The target is a DUF2190 family protein from Vibrio.

Target sequence: MSSVYARRSGTKRGYPVKASTTIQASEPVFLLAGFAVPLAGADDSAKFCGVSTFVVESSGVDGEMTVEVEHQQFALKNGGDIAPADVGEMAYFSDIYTVTKDSTAHPAAGTIAQLEGDWVWIIPAVA

Starting binder: SIDDIIEYHQYRYDNVRDELDYRRRSGGSSSKIIRLNEEALRKLEEILEELRREKERLEREAQ

Backbone model:
């Protein structure tokens, strides 16, 4: 029997939420060891997977709740250190709306796709 | 373009506003969840205000 064909036709995805975690609406979401956390729960090993649609409050069990994210390119504020020569390189979240080249203690945002004024277009680190 | 950035944040604002309105009508949401939604709207309003000021600046510079 042939395997079932699955496709993704929209920008929305669901990720299992880490136990005892609250994720705010319209904020960046990160995967930490396969579970979704907000920026406050992310360390420099975590990777940006999209922007949450609605508030999710999880209980004491990993994966009991699912957060819906939008996964697309996002414009984020330039932390002041990203230049045109950095297009194609990795950027990191320094704040919930701001990215930097400095990887120290900052979770990966994704690939710098384009600079536009004070904004940086980011392709999320989680493909 | 800055218009695309504004459009996305307006879309997010409208969705969170509608969700908050629903939660208030239904009465089943905790006060914490209500406050979190209210906080999200405040943040989105601030972002939209900043973006609109930036758009106005760019339009003046193009004259």
């Amino acid at each position: 029997m042939s395997s079932v064909y699955a496709r993704r036709s929209g920008t929305k995805r669901g990720y299992p939420v880490k136990a005892s975690t609250t994720i705010q609406a319209s904020e960046p979401v990160f995967l930490l060891a396969g579970f979704a956390v907000p920026l406050a729960g992310a360390d420099d090993s975590a990777k940006f997977c999209g922007v949450s649609t609605f508030v999710v409050e999880s209980s004491g069990v990993d994966g009991e709740m699912t957060v819906e994210v939008e996964h697309q390119q996002f414009a984020l504020k330039n932390g002041g250190d990203i230049a045109p020569a950095d297009v194609g390189e990795m950027a990191y979240f320094s704040d919930i709306y701001t990215v930097t080249k400095d990887s120290t203690a900052h979770p990966a945002a994704g690939t710098i796709a384009q600079l536009e004024g004070d904004w940086v277009w980011i392709i999320p680190a989680v493909a | 373009s800055i218009d695309d950035i504004i459009e996305y944040h307006q879309y997010r604002y409208d969705n969170v506003r509608d969700e908050l309105d629903y939660r208030r009508r239904s009465g089943g949401s905790s006060s914490k969840i209500i406050r979190l939604n209210e906080e999200a709207l405040r943040k989105l309003e601030e972002i939209l205000e900043e973006l609109r000021r930036e758009k106005e600046r760019l339009e003046r510079e193009a004259q």

Every structure here is predicted, and every verdict on binding is computed from those models rather than measured.

## Position 43

We begin with valine in place of Lys43, a residue on the binder's second helix that forms a salt bridge with the target's Glu27. Scored against the target, this variant shows a large loss in predicted affinity. The model cannot place it with confidence. Valine is short and greasy, and this spot probably calls for a long side chain with a polar tip. The starting design remains the template, our best binder so far.

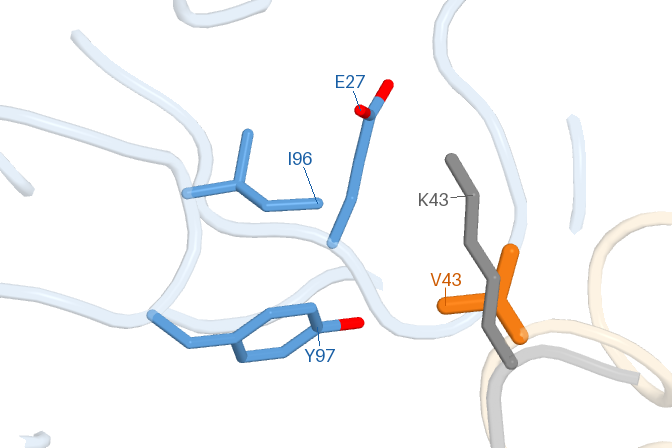
Valine in place of Lys43 near the target's Glu27, Ile96 and Tyr97, with the old side chain gray, the new one orange and target residues blue. Dashes in these pictures mark polar contacts in a single prediction; the text counts only contacts that most of the models share.

## Positions 8 and 11

On the first helix, we put tryptophan in place of Tyr8 and phenylalanine in place of Tyr11. Both tyrosines hydrogen-bond to the target's Glu70, and Tyr8 also rests on its Phe74. The pair sharply weakens predicted binding, and no reliable pose emerges. Losing the hydroxyls may be the problem, or tryptophan's bulk; we cannot separate the two.

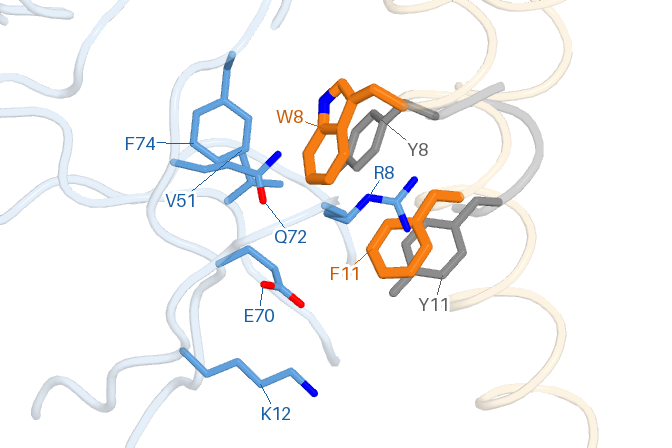
Tryptophan in place of Tyr8 and phenylalanine in place of Tyr11, near the target's Glu70, Gln72 and Phe74.

## Back to position 43

Now take arginine in place of Lys43, the partner of the target's Glu27. Compared with the template, it produces tighter predicted binding. Arginine hydrogen-bonds to the target's backbone at Ala25 and Ser26 and lies against Ile96 and Tyr97. Its flat guanidinium group plausibly suits a site offering both backbone oxygens and a surface to lean on. This becomes the template.

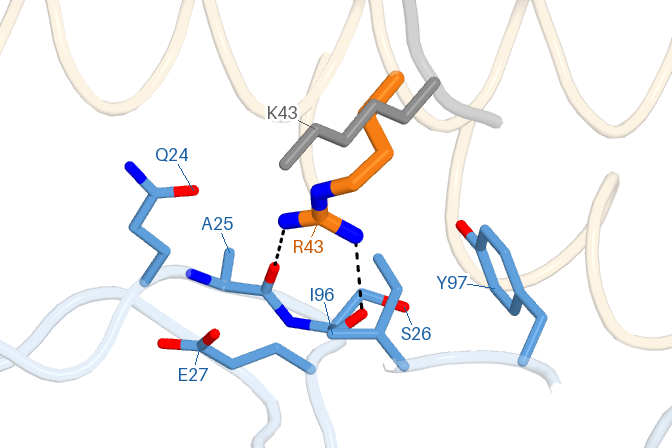
Arginine in place of Lys43, with the target's Ala25, Ser26, Glu27, Ile96 and Tyr97.

## Positions 32, 43 and 51

Here we have arginine in place of Lys32, lysine in place of Arg43 and alanine in place of Leu51. On the target, the old residues meet Glu57, the Ala25–Ser26 backbone and Trp119, respectively. Honestly, the triple mutant looks like a big step backward in the prediction. Arg32 keeps the salt bridge, but Lys43 trades the backbone bonds for one to the target's Gln24, and Ala51 offers Trp119 less surface. Either of those changes could contribute.

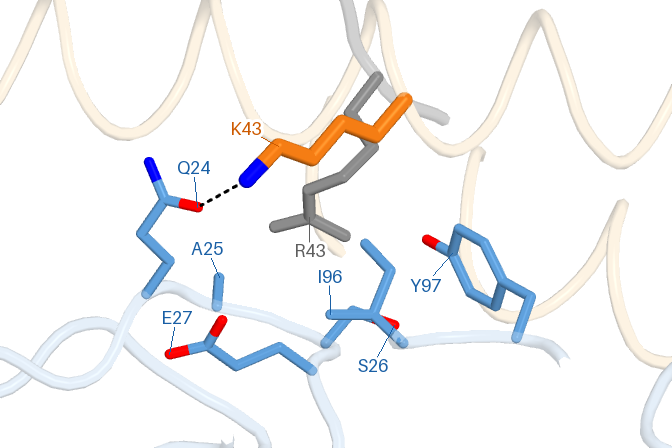
Lysine in place of Arg43, with the target's Gln24, Ala25, Ser26, Ile96 and Tyr97.

## Positions 5 and 8

Next comes proline in place of Ile5, which packs against the target's Ala75 and Trp119, and phenylalanine in place of Tyr8, which bonds to its Glu70. This variant registers a steep loss in computed affinity, with no dependable pose. Proline may distort the first helix, and phenylalanine lacks the hydroxyl, but neither is tested alone.

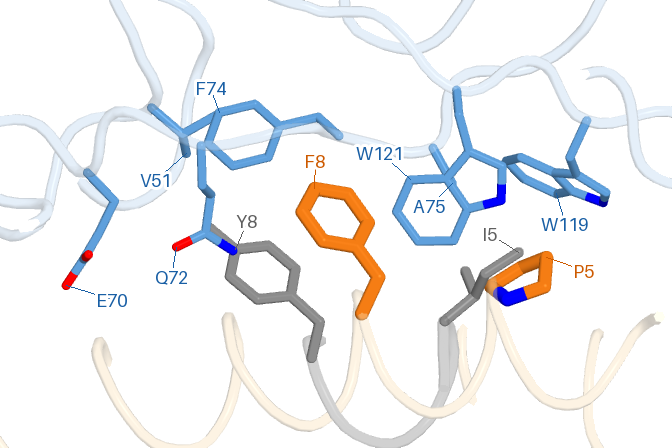
Proline in place of Ile5 and phenylalanine in place of Tyr8, near the target's Glu70, Phe74, Ala75 and Trp119.

## Positions 9 and 19

Still on the first helix, we try tyrosine in place of His9 and asparagine in place of Glu19, which touch the target's Tyr97 and Phe54, respectively. The combination improves predicted binding. Both contacts survive, and Tyr9 also meets the target's Trp119 and hydrogen-bonds to its Ala75 backbone. The longer reach of tyrosine is a tempting explanation, although Asn19 may share the credit. We carry both forward.

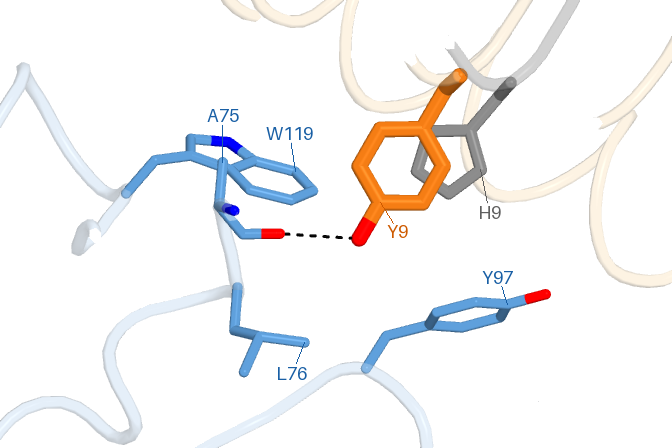
Tyrosine in place of His9, with the target's Ala75, Leu76, Tyr97 and Trp119.

## Positions 5, 40 and 47

This variant has methionine in place of Ile5, serine in place of Ala40 and valine in place of Ile47. Ile5 sits on the target's Ala75, Trp119 and Trp121, Ala40 grazes its Ala25, and Ile47 meets its Lys77, Tyr97 and Trp119.

Against the template, these mutations produce tighter modelled binding. Flexible Met5 keeps the old contacts and extends to the target's Glu116. Ser40 hydrogen-bonds to the target's Gln24 and Ala25 backbone, while Val47 stays on the aromatic rings. A small hydroxyl seems well suited to that polar loop, but no mutation is isolated. All three join the template.

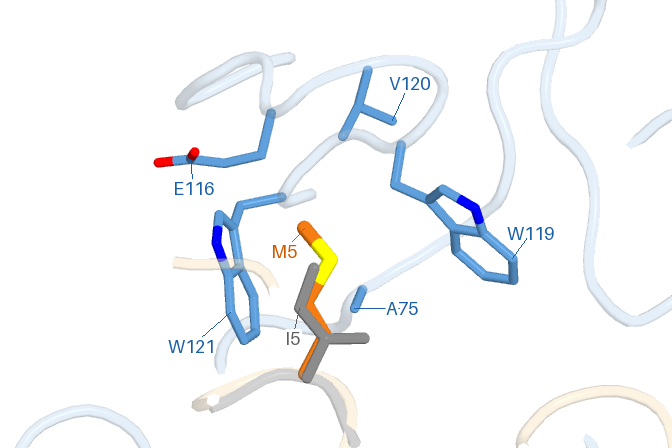
Methionine in place of Ile5, with the target's Ala75, Glu116, Trp119 and Trp121.

## Positions 2, 23 and 51

Consider arginine in place of Ile2, tryptophan in place of Arg23 and valine in place of Leu51. The first two only brush the target's Glu116 and Val55, while Leu51 rests on its Trp119. Frankly, the prediction makes this look like a major setback. Arg2 stays peripheral, Trp23 finds no lasting partner, and Val51 still touches Trp119. The binder's Ser40 loses its bond to the target's Gln24, suggesting a shifted fit, but the contacts hardly explain so large a drop.

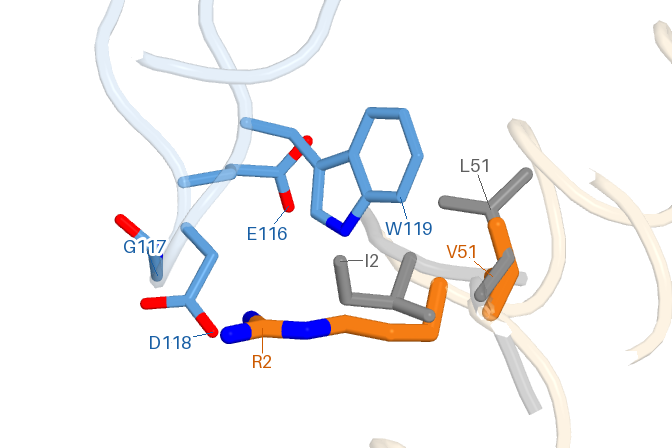
Arginine in place of Ile2 and valine in place of Leu51, beside the target's Glu116, Gly117, Asp118 and Trp119.

## Positions 4, 43 and 54

Now we put serine in place of Asp4, glutamine in place of Arg43 and aspartate in place of Glu54. Asp4 touches the target's Val4 and Trp121. In this template, Arg43 pairs with the target's Glu27 and leans on Ile96 and Tyr97, while Glu54 lies along its Gly117, Asp118 and Trp119.

The variant shows essentially no change in predicted affinity. Ser4 skims Trp121, Asp54 hydrogen-bonds to Trp119, and Gln43 keeps the packing without the salt bridge. So a long polar residue may suffice at position 43, even uncharged. We keep the template.

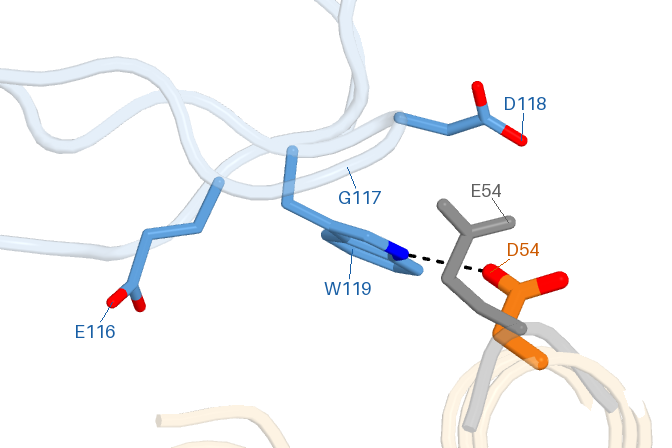
Aspartate in place of Glu54, beside the target's Gly117, Asp118 and Trp119.

## Position 32

Here is arginine in place of Lys32 on its own, at the salt bridge to the target's Glu57. It has no real effect on predicted binding. The bridge persists and a hydrogen bond to the target's Thr22 appears, so either positive residue seems to serve. That points to the other mutations in the earlier variant containing Arg32. Lysine stays.

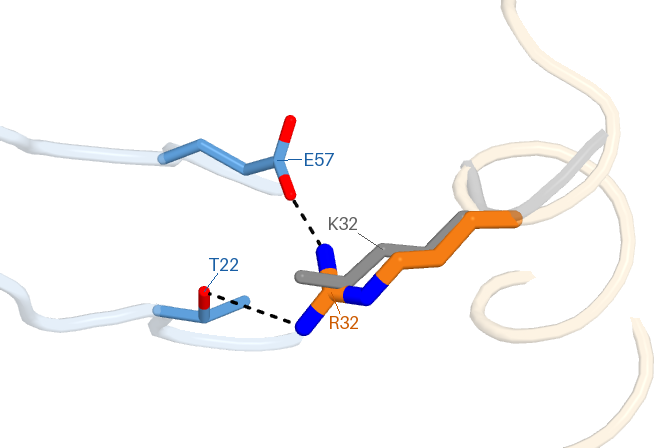
Arginine in place of Lys32, with the target's Thr22 and Glu57.

## Position 54

We also isolate aspartate in place of Glu54, which packs along the target's Gly117 to Trp119 and bonds to the Asp118 backbone. Compared with the template, it produces roughly equivalent computed binding. The shorter acid gives up those contacts, bonds to Trp119 instead and remains near the like charge of Asp118. The exchange apparently evens out, and glutamate stays.

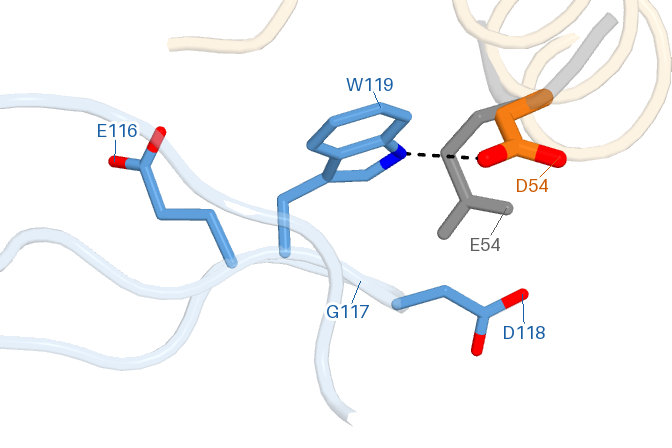
Aspartate in place of Glu54 as a single mutation, with the target's Gly117, Asp118 and Trp119.

## Positions 2, 37 and 51

Take valine in place of Ile2, glutamine in place of Asn37 and methionine in place of Leu51. Ile2 grazes the target's Glu116, Asn37 skims its Ala25 and Val55, and Leu51 lies on its Trp119. Honestly, the mutant looks like a step backward in the model. Val2 changes little, Gln37 settles onto Val55, and Met51 retains Trp119. Again the binder's Ser40 loses its bond to the target's Gln24, so small changes may be disturbing the fit, though we cannot say which.

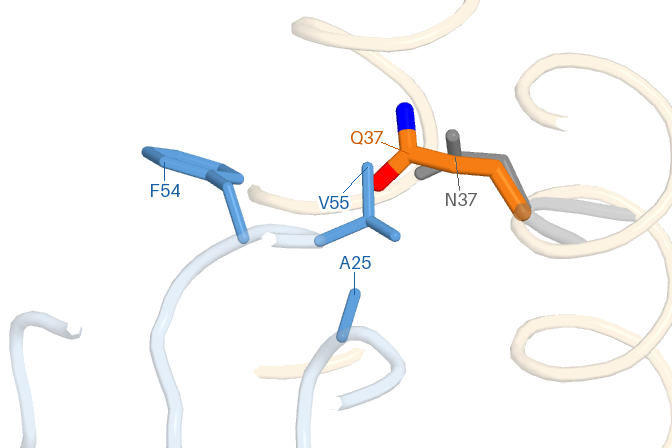
Glutamine in place of Asn37, with the target's Ala25, Phe54 and Val55.

## Positions 11, 36 and 51

Next we have arginine in place of Tyr11, lysine in place of Leu36 and glycine in place of Leu51. The old residues engage the target's Glu70, Gln24 and Trp119, respectively. This variant shows a severe loss in predicted affinity and cannot be positioned reliably. Several packing surfaces change at once, and glycine tends to loosen helices, so the blame may be shared.

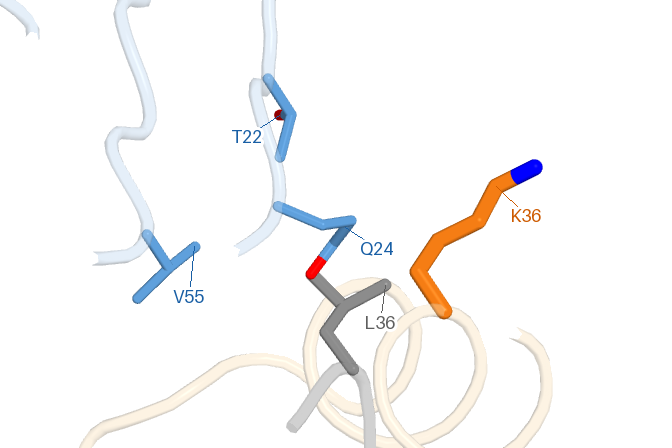
Lysine in place of Leu36, near the target's Thr22, Gln24 and Val55.

## Positions 43 and 47

Now try leucine in place of Arg43, which contacts the target's Glu27, Ile96 and Tyr97, and leucine in place of Val47, which sits on its Tyr97 and Trp119. The pair weakens predicted binding. Leu47 keeps both rings, but Leu43 holds no consistent contact, and the binder's Tyr9 loses its bond to the target's Ala75. This fits a preference for a long polar residue at 43, though Leu47 may also crowd the interface.

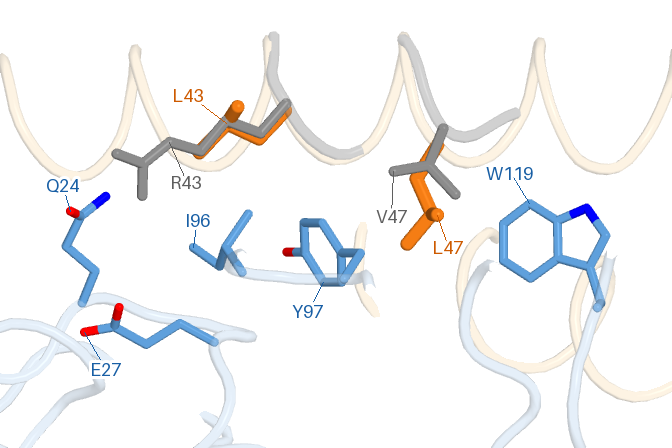
Leucine in place of both Arg43 and Val47, near the target's Glu27, Ile96, Tyr97 and Trp119.

## Position 39

Glutamine in place of Glu39 alters a residue that only brushes the target's Gln24. Relative to the template, it produces about the same predicted binding. The new amide hydrogen-bonds to Gln24, as does the binder's Arg43, but such bonds may gain little over bonds to water. We retain glutamate.

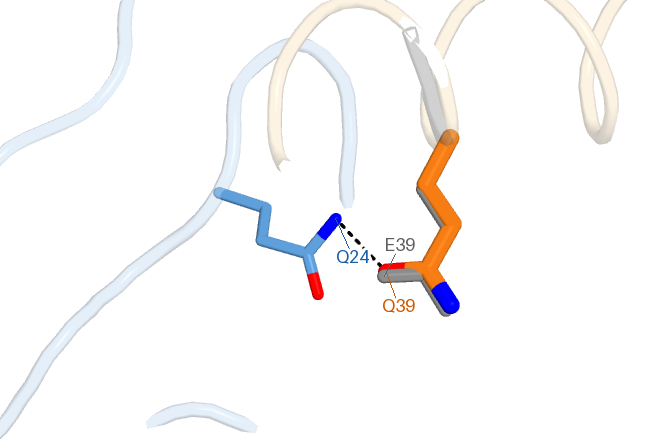
Glutamine in place of Glu39, beside the target's Gln24.

## Position 4

Consider phenylalanine in place of Asp4, which rests against the target's Val4 and Trp121. In the prediction, this honestly looks like a wash. The ring only skims the target's Arg8 and Trp121, probably burying too little surface to matter. Aspartate stays.

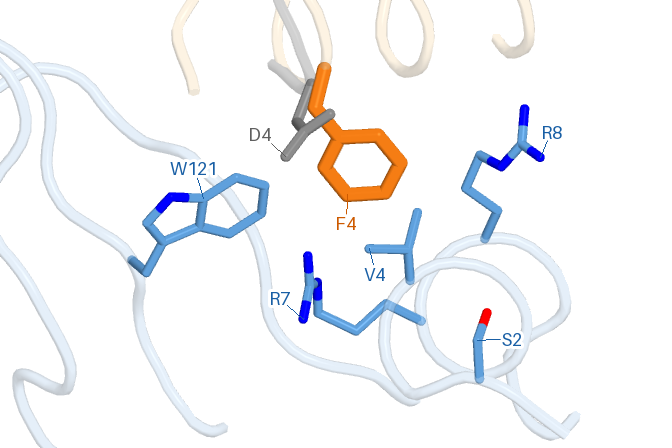
Phenylalanine in place of Asp4, near the target's Val4, Arg8 and Trp121.

## Positions 37, 50 and 54

Here we put lysine in place of Asn37, lysine in place of Glu50 and arginine in place of Glu54. Asn37 skims the target's Ala25 and Val55, Glu50 forms a salt bridge with its Lys77, and Glu54 lies beside its Asp118. The variant shows a large loss in computed affinity, and no trustworthy pose. Arg54 might be expected to suit Asp118, but Lys50 would face a like charge at Lys77. That repulsion is plausible, though untested alone.

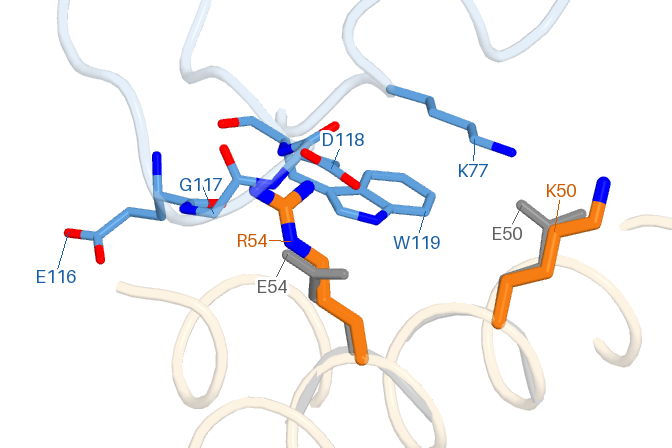
Lysine in place of Glu50 and arginine in place of Glu54, laid onto the template's pose near the target's Lys77, Asp118 and Trp119.

## What the target wants

The best design overall has methionine in place of Ile5, tyrosine in place of His9, asparagine in place of Glu19, serine in place of Ala40, arginine in place of Lys43 and valine in place of Ile47. Its modelled interface is confident, and its predicted binding is far better than the starting design's.

Final binder: SIDDMIEYYQYRYDNVRDNLDYRRRSGGSSSKIIRLNEESLRRLEEVLEELRREKERLEREAQ

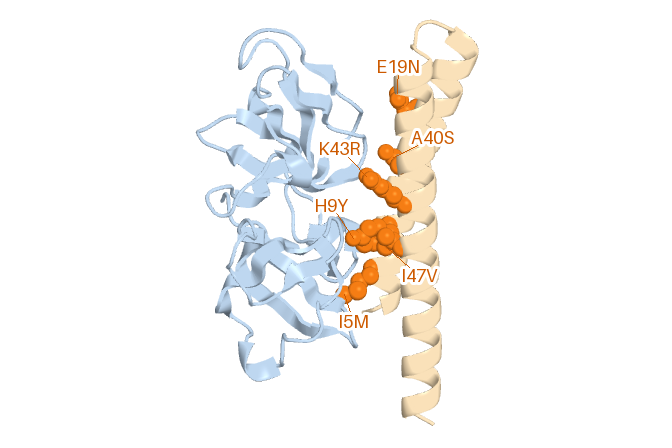
The final complex, with the target pale blue, the binder pale orange and side chains that differ from the start as orange spheres.

The predictions favor hydrophobic side chains around the target's Trp119, supplied by the binder's Met5, Val47 and Leu51. Every variant that replaces Leu51 fares worse, though each carries other mutations. On the first helix, the models favor tyrosines: Tyr8 against the target's Phe74, Tyr9 bonding to its Ala75 backbone and Tyr11 bonding to its Glu70.

On the second helix, they favor a long polar residue at 43, with arginine ahead of lysine. Leu36 and a small hydroxyl at 40 suit the target's Gln24 and Ala25. The best design also keeps a positive charge at 32 for the target's Glu57 and a negative one at 50 for its Lys77. Positions 4 and 39 tolerate the changes tried, and either acid serves at 54.

The clearest thing to avoid is valine at 43. Grouped mutations also caution against leucine there, proline or glycine in the helices, replacing Tyr8 or Tyr11, and making positions 37, 50 and 54 positive together. And an extra hydrogen bond, by itself, need not improve predicted binding.